A leucine at the head of an aspartate-rich loop marks this site on the serine/threonine-protein kinase RsbW from Paracoccus. The rest of the site is largely helical, with hydrophobic side chains set among glutamates. The binder is a nanobody (VHH), numbered sequentially along its chain and not by an antibody scheme. All structures and outcomes here come from computation, and none has been measured.

Target sequence: MSRTEFTIRATLEEVDGLSRSLADLARPCLPAEKLVGLEIAVAEALNNVVLHGYKGREGTISAALVIRDAAVTVEIRDRGQRVPEGALAAARSLDDLDPLVESGRGLGLIAGLSDRLDYDSGPDGNRLTLEFDRQDAAA

Starting nanobody: DVQLVESGGGLVQPGGSLRLSCAASESILRVAFMAWYRQGPGEQRELVAVIDSDGTPYYADSVKGRFTISRDNAKNMVYLLMSNLRPEDTAVYYCNRNNKGPWGQGTQVTVSS

Computed backbone of the complex, before any changes:
């Protein structure tokens, strides 16, 4: 088990760098299919924090990559606006989106490209956790 | 059960173009995203492009700037326009919805001089 942590300013430029760093650390640990999915999911999640969490205000983003025997985990933490509860519920219903309701911030894509998604929000800020199995799973 | 049928593959010279099609048997309007994957000889399947429900595309780095994914919800079609093809793009290409199986037969793309 290893854990690597990063802290950046919440700008799109720094998010782009962080996304690449996380993907590089995960590359030796994941099948190619999962790695590209991680790259897309993490980039979208980080962009959401900048664009929707902080909305142009200054802020920080902390991320961790945790490598375990069975899975790679990406944790993303911020103190911006939380993801609305309705958007989280919609993200888990991948085949039953309501096209007349504006979907929240690519969360369905993020959830579908990861093996597990957990989200927690409280007085200390927001935490999104994405997990990617290191072995193939039926899909 | 949603059926997905890939077509449009073929033999093409380096630098050429192809458009792949994915026909769905049911509406894709309420599906969170559609995706294209490919699997080259002796390689693991890799994700190539994704298009979400609002039409926003995402690409693997290896194909950015050369491939374009699009969807036509009215026709239940997803497309992959491939330009400036290279030998390393040789693979069987598969489409999928929400990364769920089952996988179709795919369509073979071969890029050779």
């Amino acid at each position: 088990m290893s854990r690597t942590e990063f802290t950046i300013r919440a700008t799109l430029e720094e998010v782009d760098g962080l996304s690449r760093s996380l993907a590089d650390l995960a590359r030796p640990c994941l099948p190619a299919e999962k790695l590209v999915g991680l790259e897309i999911a993490v980039a979208e999640a980080l962009n959401n924090v900048v664009l929707h969490g902080y909305k142009g205000r200054e802020g920080t983003i902390s991320a961790a990559l945790v490598i375990r025997d069975a899975a790679v985990t990406v944790e993303i933490r911020d103190r911006g606006q939380r993801v609305p509860e309705g958007a989280l519920a919609a993200a888990r219903s991948l085949d039953d989106l309501d096209p007349l309701v504006e979907s929240g911030r690519g969360l369905g894509l993020i959830a579908g490209l990861s093996d597990r998604l957990d989200y927690d929000s409280g007085p200390d800020g927001n935490r999104l956790t994405l997990e990617f199995d290191r072995q193939d799973a039926a899909a | 059960d949603v059926q997905l049928v890939e077509s449009g593959g073929g033999l093409v010279q380096p630098g050429g173009s192809l458009r792949l099609s994915c026909a769905a048997s049911e509406s894709i309007l309420r599906v969170a995203f559609m995706a294209w994957y490919r699997q080259g000889p002796g390689e693991q399947r890799e994700l190539v492009a994704v298009i979400d429900s609002d039409g926003t595309p995402y690409y693997a780095d290896s194909v950015k700037g050369r491939f374009t994914i699009s969807r036509d919800n009215a026709k239940n079609m997803v497309y992959l326009l491939m330009s400036n093809l290279r030998p390393e793009d040789t693979a069987v290409y598969y489409c999928n919805r929400n990364n769920k199986g089952p996988w179709g037969q795919g369509t073979q793309v071969t890029v050779s001089s």

In the starting model, the binder's CDR1 and CDR3 hold the target loop from Leu94 to Pro99, while CDR2 and the framework rest against the helices. Each trial mutates the current lead, which at first is this starting design.

The first trial changes Tyr58 to Pro in the binder's CDR2. The tyrosine lies against the target's Ile40, Glu44 and Leu109 and hydrogen-bonds to Glu44. The predicted binding outcome, relative to the current lead, is a large loss. No reliable pose emerges. Proline has neither the reach nor the hydroxyl of tyrosine, and it may also distort the backbone.

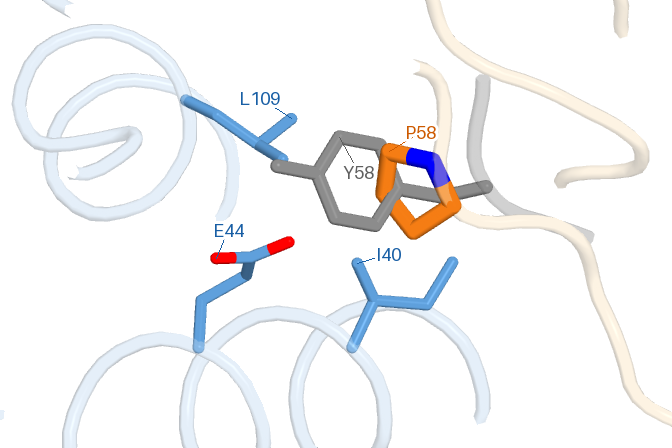
Tyr58 to Pro near the target's Ile40, Glu44 and Leu109, with the old side chain gray, the new one orange and target residues blue. Here and below, any dashes link polar atoms that lie close in one sampled model; the text goes by what most predictions agree on, which may be fewer bonds.

Next comes Ala32 to Ile in CDR1. This alanine touches the target's Leu94, and their backbones share a hydrogen bond. In silico, the mutation should lower affinity sharply. The variant cannot be placed with confidence. A backbone pairing requires close approach, so a bulky, branched side chain probably does not fit.

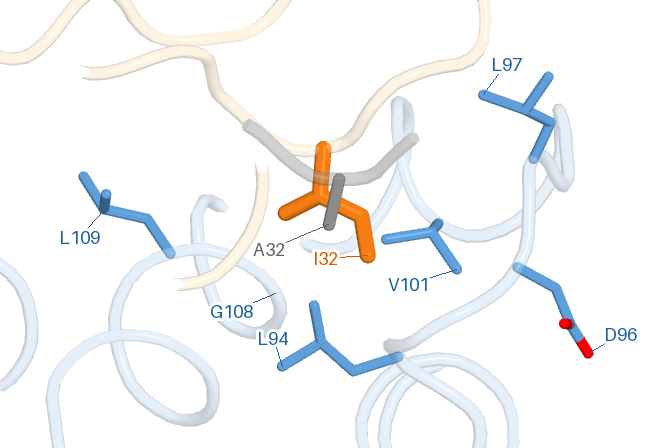
Ala32 to Ile among the target's Leu94, Asp96, Leu97, Val101, Gly108 and Leu109.

Tyr58 to Leu puts an aliphatic side chain in place of the ring that covers the target's Ile40 and Leu109 and bonds to Glu44. Against the current lead, this variant is predicted to bind far more weakly. Its pose is uncertain. Leucine suits hydrophobic neighbors in principle, but it is shorter and offers a carboxylate nothing, which may explain the drop.

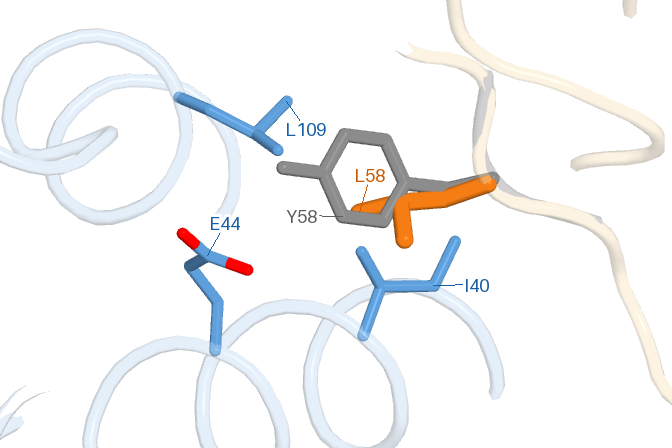
Tyr58 to Leu laid onto the earlier design's pose, beside the target's Ile40, Glu44 and Leu109.

The following trial pairs Tyr58 to Leu with Asn98 to Thr in CDR3. The binder's Asn98 rests on the target's Leu94 and hydrogen-bonds to its backbone and to Asp95. With both mutations in place, computed binding falls steeply. Again there is no trustworthy pose. Leu58 is already very costly alone, so we learn little about the threonine.

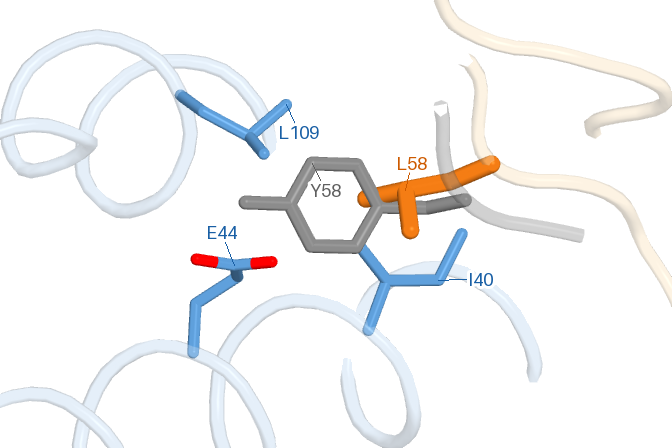
Tyr58 to Leu, one mutation of the pair, with the target's Ile40, Glu44 and Leu109.

Val50 to Tyr enlarges a CDR2 residue that sits against the target's Leu109. If it is introduced, the predicted verdict is severe impairment. The model finds no convincing arrangement. The binder's Phe33 and Tyr58 already gather around that leucine, and another ring likely crowds them.

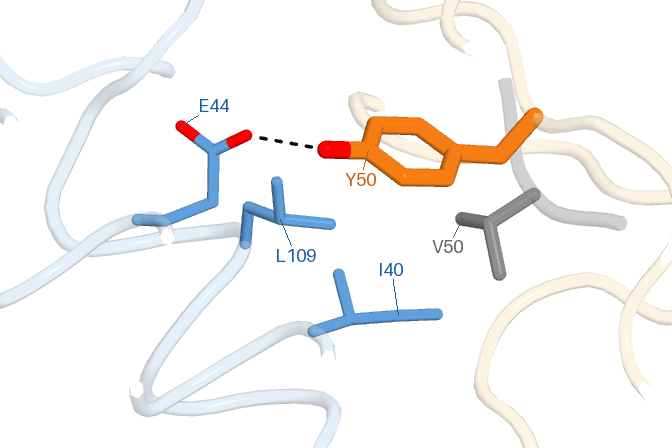
Val50 to Tyr near the target's Ile40, Glu44 and Leu109.

Leu29 to Ser alters a CDR1 residue with no steady hold on the target. The binder with this mutation is expected to bind more avidly than the current lead. Ser29 makes no lasting contact either. Meanwhile the binder's Arg30 loses a hydrogen bond to the target's Leu97 backbone, and its Lys100 loses a salt bridge to Asp95. The contacts do not explain the gain. Ser29 is carried forward.

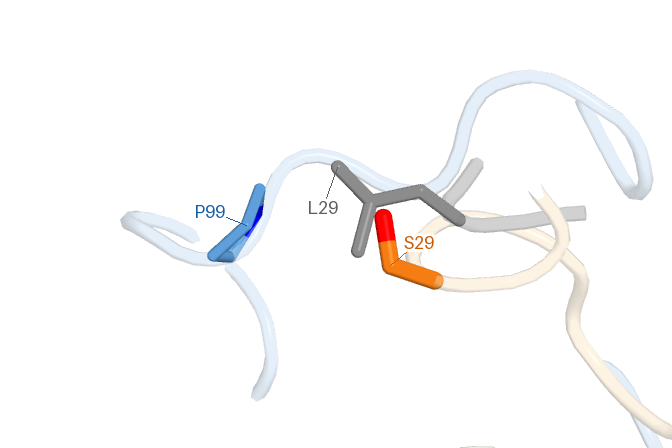
Leu29 to Ser, with the target's Pro99.

Now Phe33 to Val in CDR1 is combined with Asn98 to Glu. The phenylalanine covers the target's Leu109, Gly112 and Leu113, and the asparagine bonds to Leu94 and Asp95. The modelled outcome is a heavy loss, and no dependable pose is found. Valine may leave the hydrophobic patch underfilled, and glutamate would bring negative charge close to Asp95. The trial cannot separate these effects.

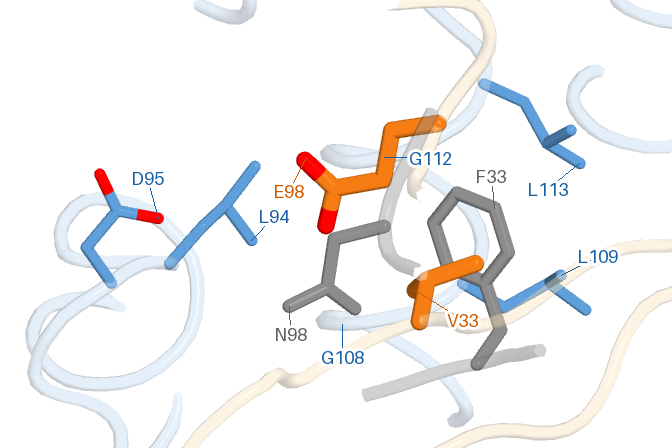
Asn98 to Glu and Phe33 to Val, with the target's Leu94, Asp95, Gly108, Leu109, Gly112 and Leu113.

Tyr58 to Phe removes only the hydroxyl, the group that bonds to the target's Glu44. In silico, this should lower affinity. The ring still meets Ile40, Glu44 and Leu109, but the hydrogen bond is gone, and the binder's Ala32 no longer touches the target's Gly108. Because the ring keeps its neighbors, this comparison suggests that the polar link to Glu44 has value of its own.

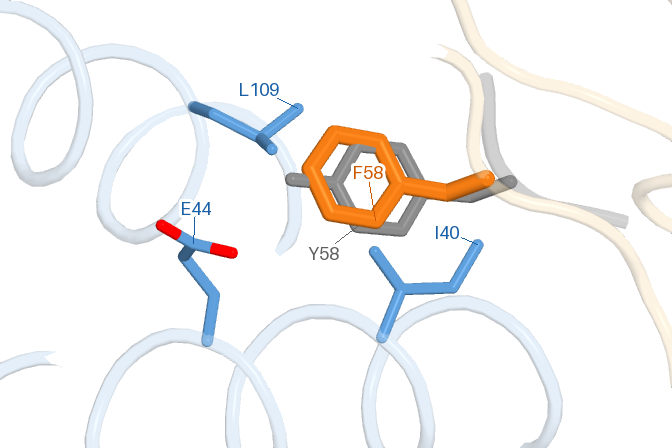
Tyr58 to Phe against the target's Ile40, Glu44 and Leu109.

Asp52 to Leu changes a CDR2 residue that has no consistent target contact. Set against the current lead, the variant is predicted to bind more weakly. Leu52 does reach the target's Arg105 and Leu109, and the binder's Asp54 gains a salt bridge to Arg105, while its Ala60 leaves the target's Val36. The new contacts do not account for the loss, a reminder that touching more of a target need not help.

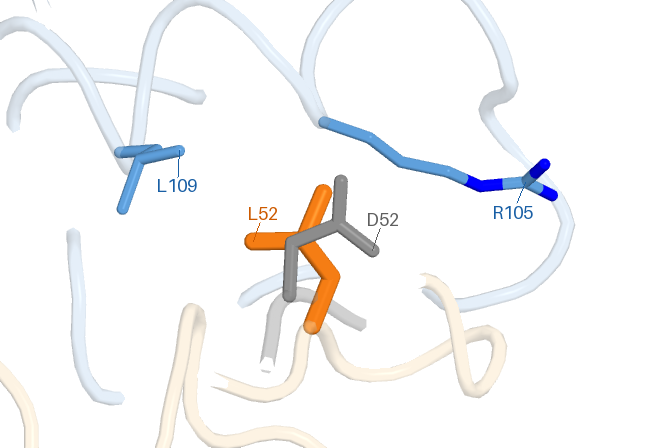
Asp52 to Leu beside the target's Arg105 and Leu109.

Tyr58 to Asn comes together with Arg97 to Lys in CDR3. The tyrosine spans the target's Ile40, Glu44 and Leu109, and the arginine forms a salt bridge with Asp95. With these mutations in place, predicted binding falls. Lys97 keeps the bridge, but Asn58 touches only Ile40. Elsewhere the binder's Arg30 regains its hydrogen bond to the target's Leu97, its Leu47 meets Ile40, and its Ala60 leaves Val36. Asparagine seems too short to reach Glu44, though the lysine may share the blame.

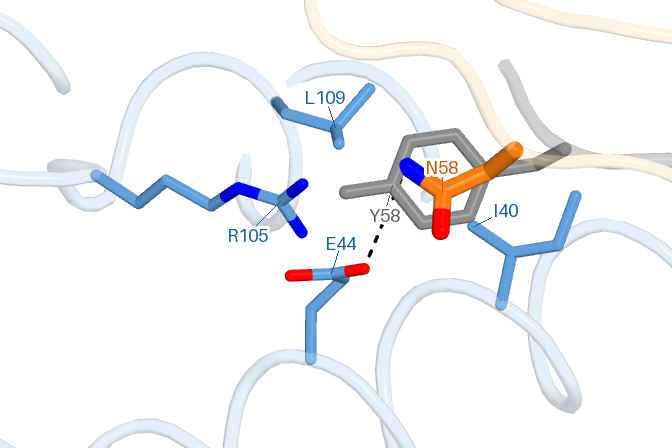
Tyr58 to Asn, one mutation of the pair, with the target's Ile40, Glu44, Arg105 and Leu109.

Arg97 to Tyr replaces the binder's salt-bridge partner for the target's Asp95 with a neutral ring. The computed verdict is impairment. Tyr97 settles on the target's Pro99 and the pose shifts. The binder's Arg30 loses its salt bridge to Asp96 and its backbone pairing with Leu97, and its Ala32 loses the pairing with Leu94. A positive charge here may help keep the whole acidic loop in register.

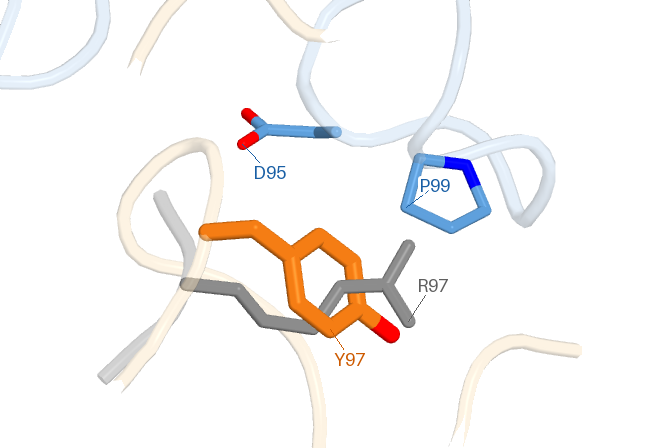
Arg97 to Tyr, with the target's Asp95 and Pro99.

Phe33 to Tyr and Tyr58 to Phe together add a hydroxyl to the ring on the target's Leu109, Gly112 and Leu113 and remove the one bonded to Glu44. This binder should bind much less avidly than the current lead, according to the model. No clear pose results. Phe58 alone is less damaging, so Tyr33 probably adds to the harm, perhaps by pressing a polar group into a nonpolar patch.

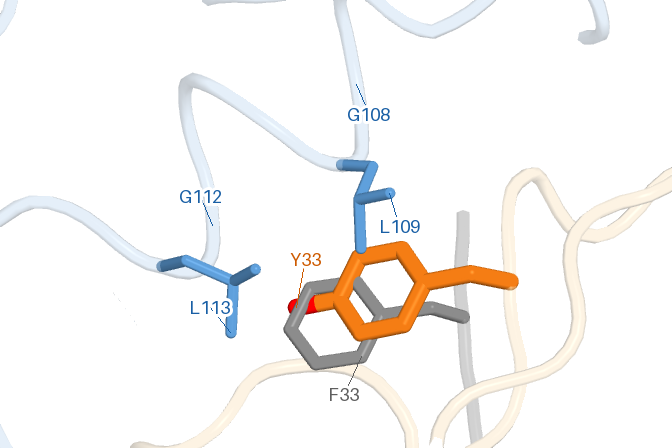
Phe33 to Tyr, one mutation of the pair, with the target's Gly108, Leu109, Gly112 and Leu113.

Asp54 to Val removes a charge from a CDR2 position that makes no regular contact in the current lead. The predicted outcome is a wash. Val54 touches the target's Pro99, and the binder's Arg30 picks up Asp98, but these contacts appear too peripheral to matter. The mutation is not kept from this trial.

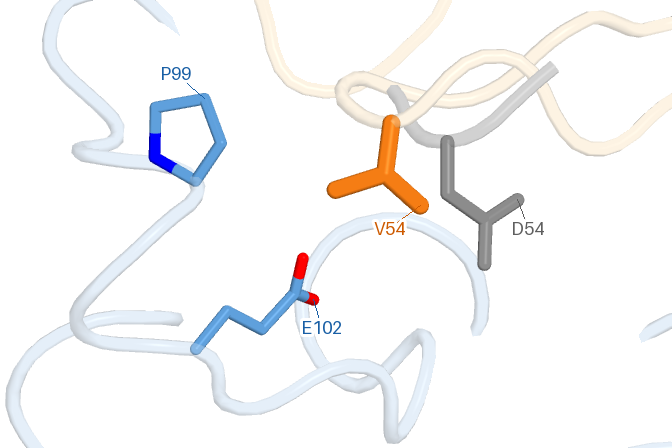
Asp54 to Val near the target's Pro99 and Glu102.

Tyr58 to Leu returns, now on the Ser29 background, where the tyrosine still spans the target's Ile40, Glu44 and Leu109. In silico, it should lower affinity greatly. This time a pose is available, and Leu58 touches only Ile40. That supports the idea that leucine falls short of the surface tyrosine covers, Glu44 included.

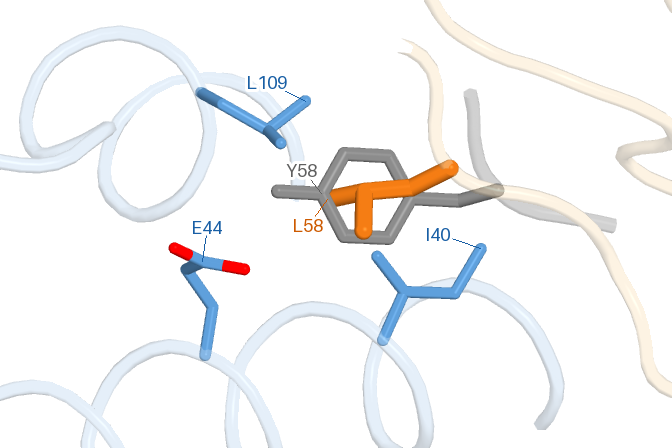
Tyr58 to Leu on the Ser29 background, with the target's Ile40, Glu44 and Leu109.

Ser53 to Ile is tried with Asp54 to Val, both in CDR2. The serine only grazes the target's Leu97 and Glu102, and the aspartate has no steady partner. Compared with the current lead, the variant is predicted to bind more tightly. Ile53 nestles against Leu97 and Pro99, Val54 just brushes Pro99, and the binder's Arg45 forms a salt bridge with the target's Glu33. Since Val54 alone is neutral, the likely source is isoleucine covering the loop's nonpolar side chains, although it is not tested singly. Both mutations are carried forward.

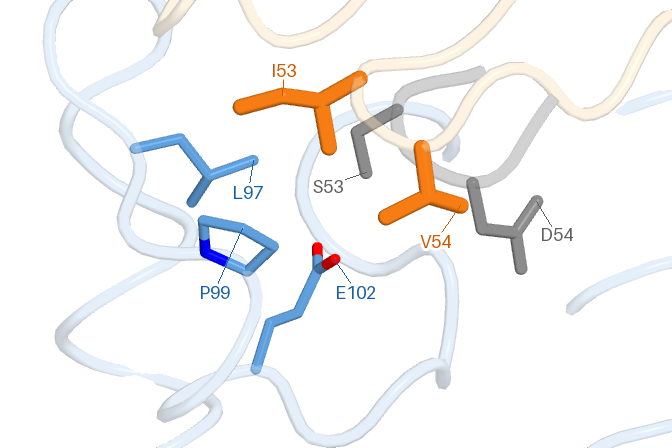
Ser53 to Ile and Asp54 to Val, with the target's Leu97, Pro99 and Glu102.

Tyr58 to Arg puts a long, charged side chain where the ring lies on the target's Ile40 and Leu109 and bonds to Glu44. With it in place, modelled binding rises. Arg58 gives up Leu109 but lies along Ile40 and Glu44 and forms a salt bridge with the glutamate. The binder's Val50 now meets Leu109, and its Gln44 meets the target's Pro31. Arginine plausibly combines the reach and hydrogen bonding of tyrosine with a complementary charge. Arg58 is kept.

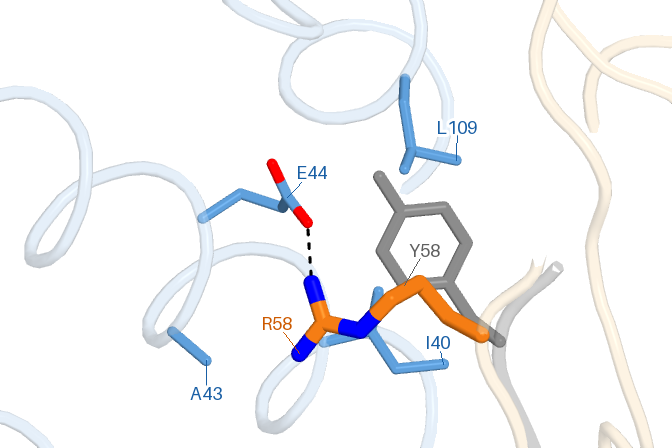
Tyr58 to Arg, with the target's Ile40, Ala43, Glu44 and Leu109.

The best design overall therefore carries Leu29 to Ser, Ser53 to Ile, Asp54 to Val and Tyr58 to Arg. It is predicted to bind far better than the starting nanobody, and its interface is modelled with confidence.

Final nanobody: DVQLVESGGGLVQPGGSLRLSCAASESISRVAFMAWYRQGPGEQRELVAVIDIVGTPRYADSVKGRFTISRDNAKNMVYLLMSNLRPEDTAVYYCNRNNKGPWGQGTQVTVSS

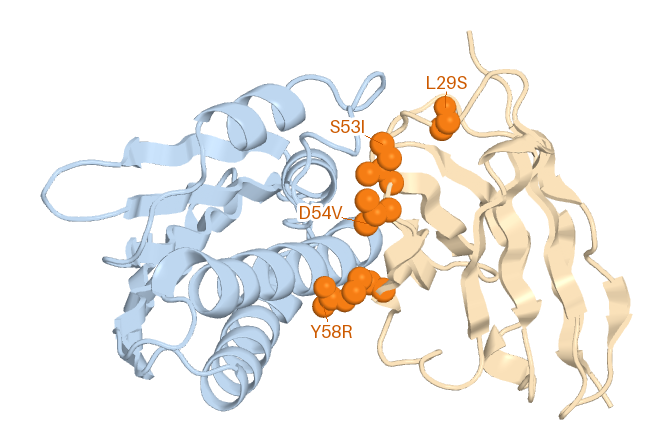
The whole final complex, with the target pale blue, the binder pale orange and the side chains that differ from the start as orange spheres.

On the target's helices, the predictions favor a long hydrogen-bond donor at binder position 58, ideally arginine, that crosses Ile40 to reach Glu44. Around the target's Leu109, they favor keeping Phe33 and a compact Val50, though position 33 is changed only alongside other mutations.

At the acidic loop, they favor a small residue at binder position 32 for backbone pairing with the target's Leu94, and a positive charge at 97 facing Asp95. The binder's Arg30 and Asn98 also hold this loop in the final model, though neither is tested alone. A hydrophobic side chain at 53 appears to suit the target's Leu97 and Pro99. Serine is preferred to leucine at binder position 29, for reasons the contacts leave open.

The predictions argue against bulk at binder positions 32 and 50, leucine at 52, trading the charge at 97 for a ring, and any side chain at 58 that leaves the target's Glu44 without a polar partner.